Researcher: How does a small helical protein grip a surface where exposed hydrophobic groups sit beside amides, carboxylates and bare backbone? Any polar group it covers gives up water and needs a new partner. That is the problem on our target, a thiol-disulfide isomerase of the thioredoxin family from Pseudomonadota.

The target sequence is: MKRIFISIGILLMSLSAQAAQLDLTSYKGQVVYVDFWASWCGPCRASFPWMQLMHQKYQQKGLTIIAVNVDQEADLAAEFLSKYHPEFNIAYDPDGQLAQEYGVSAMPTSFLIDRNGNIKVTHKGFHKNKVDDYEREIQQLLSE

The starting minibinder is: DMTVEEMLREIARALNILERNLDQMTFAEASRLLRRIRKLLKEIKKSGEDPERYERLYKRYERAFARFMKRFQAHA

Backbone model:
């Protein structure tokens, strides 16, 4: 483990956070949409209804959506989630390990991952006027 | 395991790092420091000890967190 993690995050993670581990190898064969979000992030609220629609339209065609929360405590996420009732997967990254692995530099950031586990598209921010383009990217990877 | 004085010093040290370096830190680095500060502040609050230093450090934490949010929120 890296020295940075040992000094701050790794010790704390070993005490509590099984839910912070995201294992994408279990999703091989599916198209995976990973969205990094925080409760303090206004634009992140705009993406949740759209992700719910994508989940409903495409889950049976092989789409998995994972919304990775980066709030420092899960309680901060709970109020947000109580308003949207998402049916897609929620993961927790309170120590920033997944955000670091994915090179996340802004909220929200999303990644579209093909059936082989390769990141094919990265979106920084969420723009309502681009949602049709976002959906076409999903459809293209699902067809492959 | 940690005394309140040790916690206060650790919070101050982490805040110094954030105040000086936020623009050069990754999201994960800044988030981990903020998470650590928040955890220690909660422990000190529970103890009721040294409320004057607690309040000063808490205000510094709030300012650092506001800068963190501004830096890492993407434009809509």
């Amino acid at each position: 483990m890296k020295r940075i993690f040992i000094s701050i995050g790794i010790l704390l993670m070993s005490l509590s956070a099984q839910a912070a581990q995201l294992d994408l190898t279990s999703y091989k064969g599916q198209v995976v949409y990973v969205d990094f979000w925080a409760s303090w992030c206004g634009p992140c609220r705009a993406s949740f209804p759209w992700m719910q629609l994508m989940h409903q339209k495409y889950q049976q065609k092989g789409l998995t959506i994972i919304a990775v929360n980066v709030d420092q405590e899960a309680d901060l996420a709970a109020e947000f989630l109580s308003k949207y009732h998402p049916e897609f997967n929620i993961a927790y990254d309170p120590d920033g390990q997944l955000a670091q692995e994915y090179g996340v530099s802004a909220m929200p950031t999303s990644f579209l991952i093909d059936r082989n586990g390769n990141i094919k598209v990265t979106h920084k921010g969420f723009h309502k006027n681009k949602v049709d383009d976002y959906e076409r990217e999903i459809q293209q990877l699902l067809s492959e | 395991d940690m005394t309140v004085e040790e916690m206060l010093r650790e919070i101050a040290r982490a805040l110094n790092i954030l105040e000086r370096n936020l623009d050069q830190m990754t999201f994960a680095e800044a988030s981990r420091l903020l998470r650590r500060i928040r955890k220690l502040l909660k422990e000190i609050k529970k103890s009721g000890e040294d409320p004057e230093r607690y309040e000063r450090l808490y205000k510094r934490y709030e300012r650092a967190f506001a800068r963190f949010m501004k830096r890492f929120q993407a434009h809509a």

Modeller: Every structure here, and every gain, loss or lack of change, is a computational estimate rather than a measurement. The binder's second helix sets Phe27 against target Val70, Ala99 and Met107, then runs past target Gln100, Asp95, Gln72 and Glu73. Its third helix covers target Trp40, and its tail hydrogen-bonds to the backbone of target Met107. Each trial is compared with the parent sequence, meaning the best design so far.

Researcher: What does K42M+M69W do to the starting binder?

Modeller: The predicted effect is strongly negative. Binder Lys42 forms a salt bridge with target Glu73, which methionine cannot do, and Met69 rests on target Trp40, where tryptophan may be too bulky. The variant has no reliable docked structure, so both explanations are inferences.

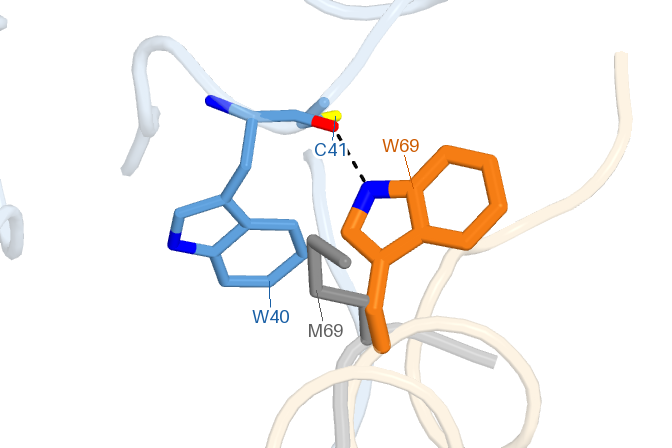
M69W near target Trp40 and Cys41, with the old side chain gray, the new one orange and target residues blue. Dashes in these pictures mark polar contacts in a single prediction; the text counts only contacts that most of the models share.

Researcher: And F68Y+A74E?

Modeller: Here the predicted effect is negative. In the binder's third helix, Tyr68 lies against target Trp40 as phenylalanine does. In the tail, Glu74 keeps the backbone bond to target Met107 and adds contact with target Ala106, Met107 and Gly125. However, binder Ser31 loses its hydrogen bond to target Gln72. Placing a carboxylate against uncharged neighbours may cost more than the added contact returns.

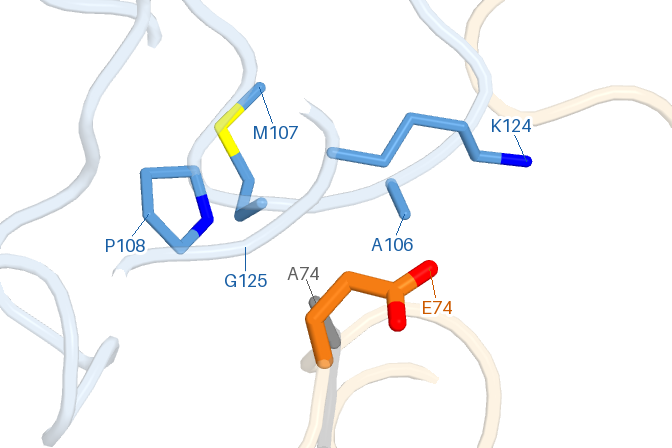
A74E beside target Ala106, Met107 and Gly125.

Researcher: How does A28S+R32H fare, in the second helix?

Modeller: Its predicted effect is also negative. Binder Arg32 hydrogen-bonds to target Gln100 and the backbone of Asp95, while the shorter histidine holds neither. Ser28 still meets target Gln100 but leaves Gly96. Binder Ser31 and Arg35 also lose their hydrogen bonds to target Gln72, suggesting that this whole stretch loosens.

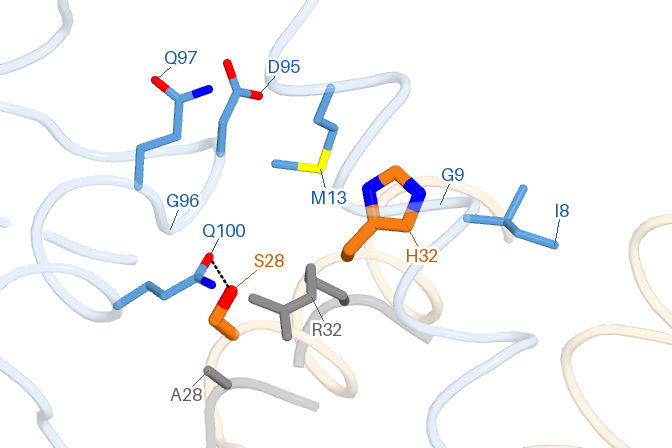
R32H+A28S facing target Asp95, Gly96 and Gln100.

Researcher: What about A28Q+F65Y?

Modeller: That has a large negative predicted effect. Binder Gln28 gains hydrogen bonds to the backbone of target Ala99 and Val104, but binder Phe27 leaves target Val70 and Ala99 for Ser105, and the Ser31 bond goes. Binder position 65 only grazes target Trp40 and Gln72 with either ring. The longer side chain at 28 may pull Phe27 out of its hydrophobic seat, a poor trade for new hydrogen bonds.

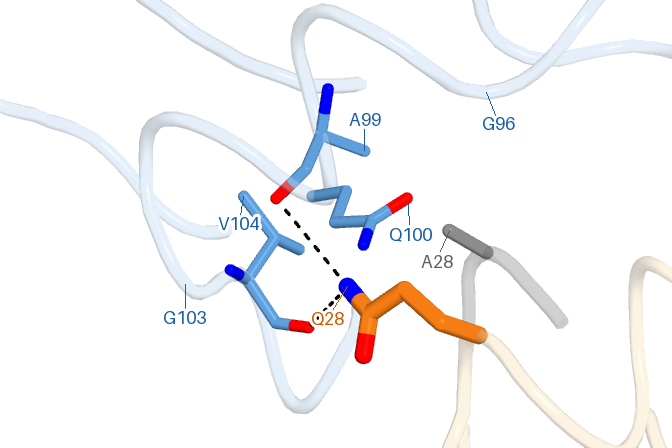
A28Q among target Ala99, Gln100 and Val104.

Researcher: What happens with K42E+F72W?

Modeller: The predicted effect is sharply negative, and the binder's placement becomes uncertain. Glu42 would put a like charge near target Glu73 in place of a salt bridge. Binder Phe72 bonds to target Met107 through its backbone, which a larger ring might displace. Either edit could be responsible.

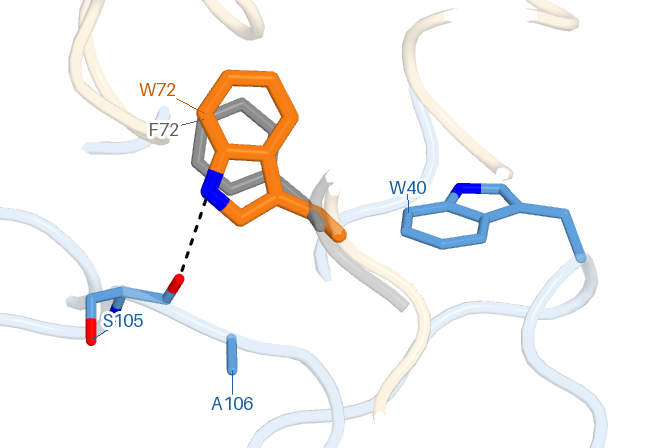
F72W near target Trp40, Ser105 and Ala106.

Researcher: Take R35I+M69A.

Modeller: This pair is negative in predicted effect. Binder Arg35 lies along target Gln72 and Pro94 and hydrogen-bonds to the Gln72 backbone. Isoleucine touches target Gln72 and Asp95 but cannot make that bond. Ala69 still meets target Trp40, with less surface to offer. Binder Ser31 and Arg32 also lose bonds to target Gln72 and Asp95, respectively.

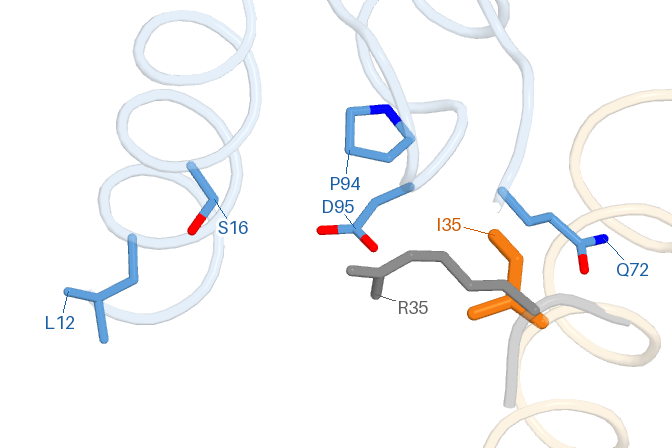
R35I beside target Gln72, Pro94 and Asp95.

Researcher: What comes of F27M+M69F?

Modeller: A large negative predicted effect, with no trustworthy pose to inspect. Flexible methionine may fill the hollow between target Val70, Ala99 and Met107 less well than the binder's Phe27 ring. A rigid ring at binder position 69 may also fit poorly against target Trp40. The trial cannot separate the two.

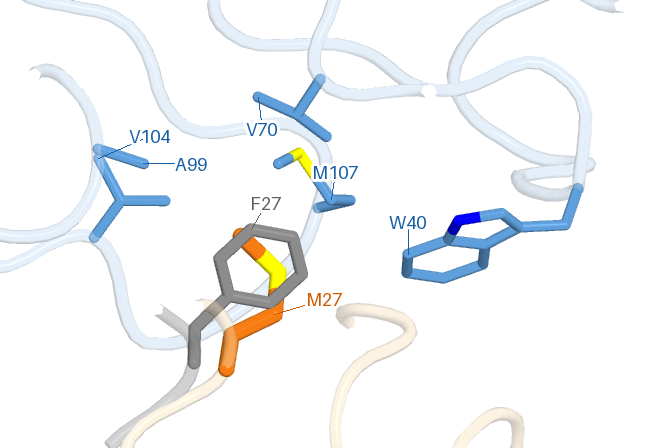
F27M among target Val70, Ala99 and Met107.

Researcher: And N21Y+R32A?

Modeller: The predicted effect comes out negative. Binder position 21, in the first helix, stays clear of the target either way. Ala32 gives up arginine's bonds to target Asp95 and Gln100, and the Ser31 bond disappears again. Binder Phe27 gains contact with target Trp40, and Arg35 bonds to the target Pro94 backbone, but apparently these do not compensate.

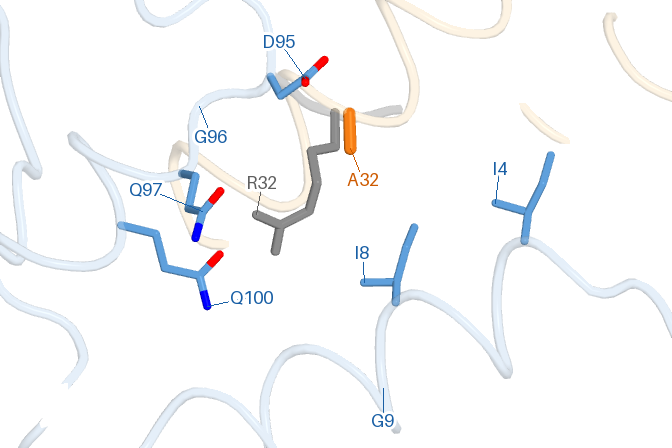
R32A opposite target Asp95, Gly96 and Gln100.

Researcher: How about M69R+A76Y?

Modeller: The predicted effect is positive, and this becomes the parent sequence. Binder Arg69 keeps methionine's contact with target Trp40; arginine can lay its chain against an aromatic ring while its charged tip stays hydrated. At the binder's end, Ala76 only brushes target His127, whereas Tyr76 settles against target Pro43. Aromatic rings pair well with proline, so either edit could contribute.

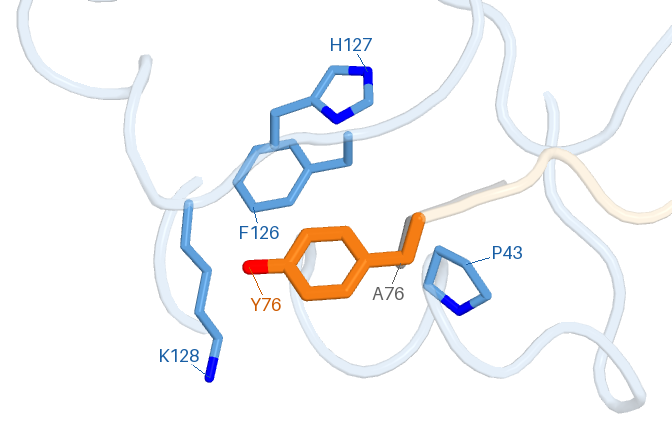
A76Y near target Pro43 and His127.

Researcher: What does R35Q+K42A do to that parent?

Modeller: Its predicted effect is strongly negative. In the parent, binder Arg35 forms a salt bridge with target Asp95, and Lys42 with target Glu73. Both are lost: Gln35 retains only contact with target Gln72, and Ala42 falls short of the target. The Ser31 bond goes too, though binder Phe65 reaches target Trp40. Leaving both carboxylates without these partners is a plausible cause.

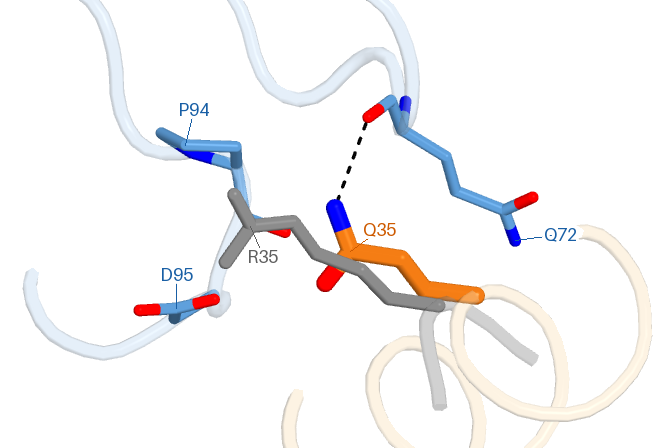
R35Q facing target Gln72, Pro94 and Asp95.

Researcher: And R69H+Q73T?

Modeller: The pair has a negative predicted effect. Binder His69 still touches target Trp40. In the tail, Thr73 stays against target Pro43 but lacks glutamine's hydrogen bond to the target Gly42 backbone. That is the visible loss, although histidine may also suit Trp40 less well than arginine.

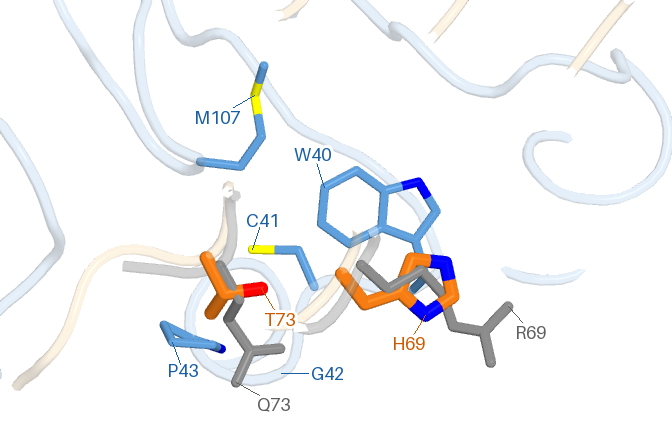
Q73T+R69H near target Trp40, Gly42 and Pro43.

Researcher: What is the result of L34M+R35Y?

Modeller: A positive predicted effect, so both edits enter the parent sequence. Binder Met34 makes firm contact with target Gln72, which leucine only skims. Tyr35 gives up the salt bridge but spreads across target Gln72, Pro94 and Asp95, and binder Phe65 comes against target Trp40. Binder Ala28 leaves target Gly96, and Arg32 loses its bond to the Asp95 backbone. I infer that broad coverage can replace charge pairing here, perhaps more than isoleucine or glutamine can supply.

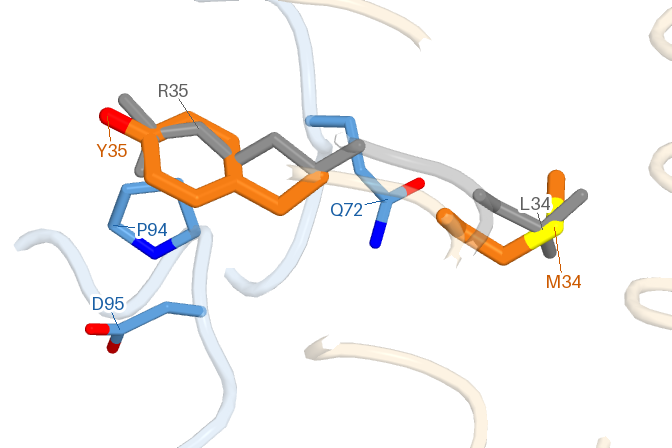
R35Y+L34M beside target Gln72, Pro94 and Asp95.

Researcher: What about S31A+F65R?

Modeller: The predicted effect is positive, and both edits are carried forward. Binder Ala31 gives up serine's hydrogen bonds to target Gln72 and the Pro94 backbone, making only light contact there. Arg65 trades phenylalanine's contact with target Trp40 for a salt bridge to target Glu73. Binder Arg69 also pairs with that carboxylate, and Tyr61 hydrogen-bonds to it. Meanwhile binder Arg38 loses its bridge to Glu73 and leans on target Gln72, Phe68 leaves target Trp40, and Gln73 leaves target Pro43. The new network around Glu73 probably outweighs these losses. The Ser31 bond, absent from so many poorer variants, proves dispensable in this setting.

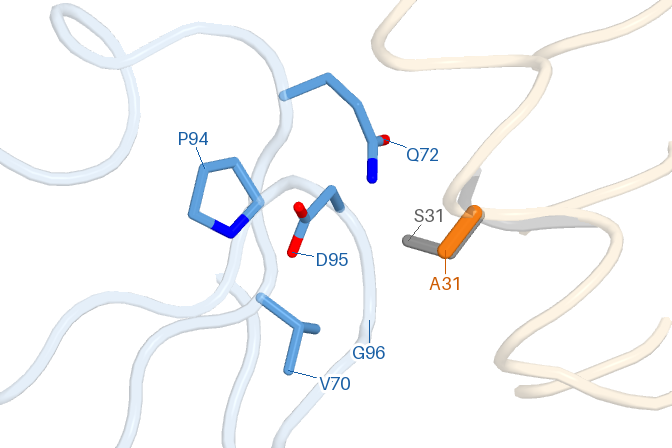
S31A near target Gln72, Pro94, Asp95 and Gly96.

Researcher: How does N21Y+R63K compare?

Modeller: The predicted effect is neutral, so the parent stays. Neither binder position engages the target, before or after. This hints that R32A drove the earlier loss with N21Y, although the parent differs.

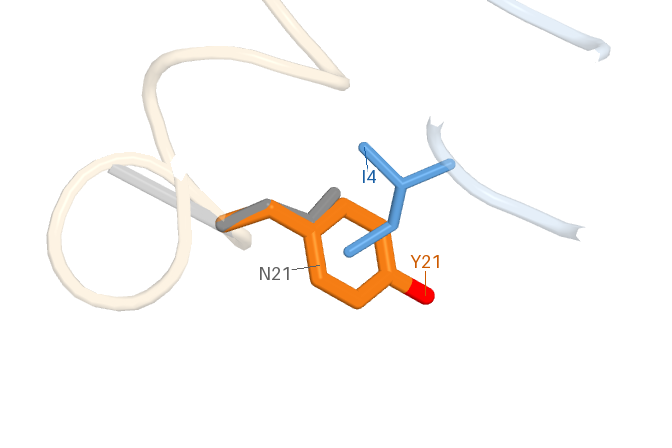
N21Y and target Ile4, with the old binder laid onto the new pose.

Researcher: And R9D+Q73T?

Modeller: There is essentially no predicted effect. The charge reversal in the binder's first helix lies outside the interface. Binder Gln73 now rests against target Cys41, and threonine replaces that with glancing contacts around target Trp40, Pro43, Ala106 and Met107. Binder Arg65 sits more closely against target Glu73. This parent already lacks the bond to target Gly42, which may explain why threonine is tolerated.

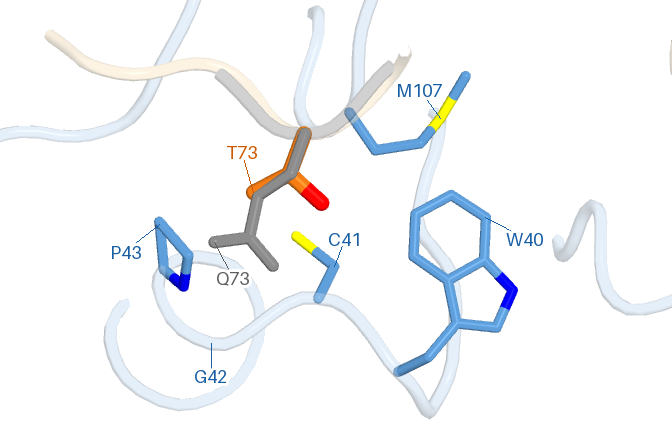
Q73T near target Trp40, Cys41, Pro43 and Met107.

Researcher: What does K39L+Q73T do?

Modeller: Again the predicted effect is neutral, and neither edit is kept. Binder position 39, in the second helix, has no lasting target contact as lysine or leucine. Thr73 makes the same light contacts, and binder Phe27 adds one with target Ser105, without evident benefit.

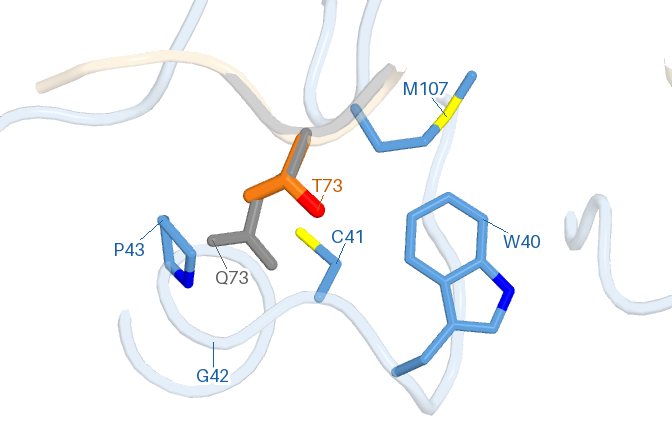
Q73T beside target Trp40, Cys41, Pro43 and Met107.

Researcher: Which design is best overall?

Modeller: The one carrying S31A+L34M+R35Y+F65R+M69R+A76Y. Its predicted improvement over the start is large, and its modelled interface is confident.

Its sequence is: DMTVEEMLREIARALNILERNLDQMTFAEAARLMYRIRKLLKEIKKSGEDPERYERLYKRYERARARFRKRFQAHY

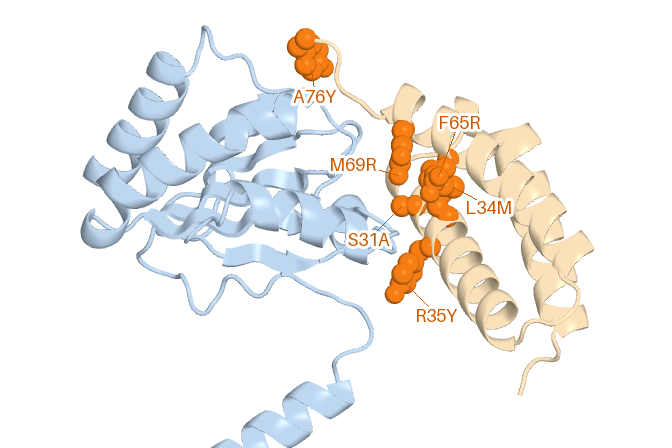
The final complex, with the target pale blue, the binder pale orange and side chains that differ from the start as orange spheres.

Researcher: So what does this target want from a binder?

Modeller: The edits all come in pairs, so individual preferences remain inferences. The predictions favor an aromatic anchor at binder position 27, against target Val70, Ala99 and Met107, with a small Ala28 and a long, hydrogen-bonding Arg32 facing target Gln100. They favor Met34 and a broad Tyr35 over the target's Gln72 and Pro94 surface, with Arg38 alongside. Target Glu73 is best served by cations and hydrogen-bond donors, here binder Arg65, Arg69 and Tyr61, with Arg69 also covering target Trp40. Binder Phe72 and Ala74 should keep their backbone bonds to target Met107.

The predictions disfavor shortening binder Arg32, displacing Phe27, putting rings at position 69, and removing a cation from target Glu73 without supplying another. Extra contacts elsewhere are not expected to make up for disturbing these anchors.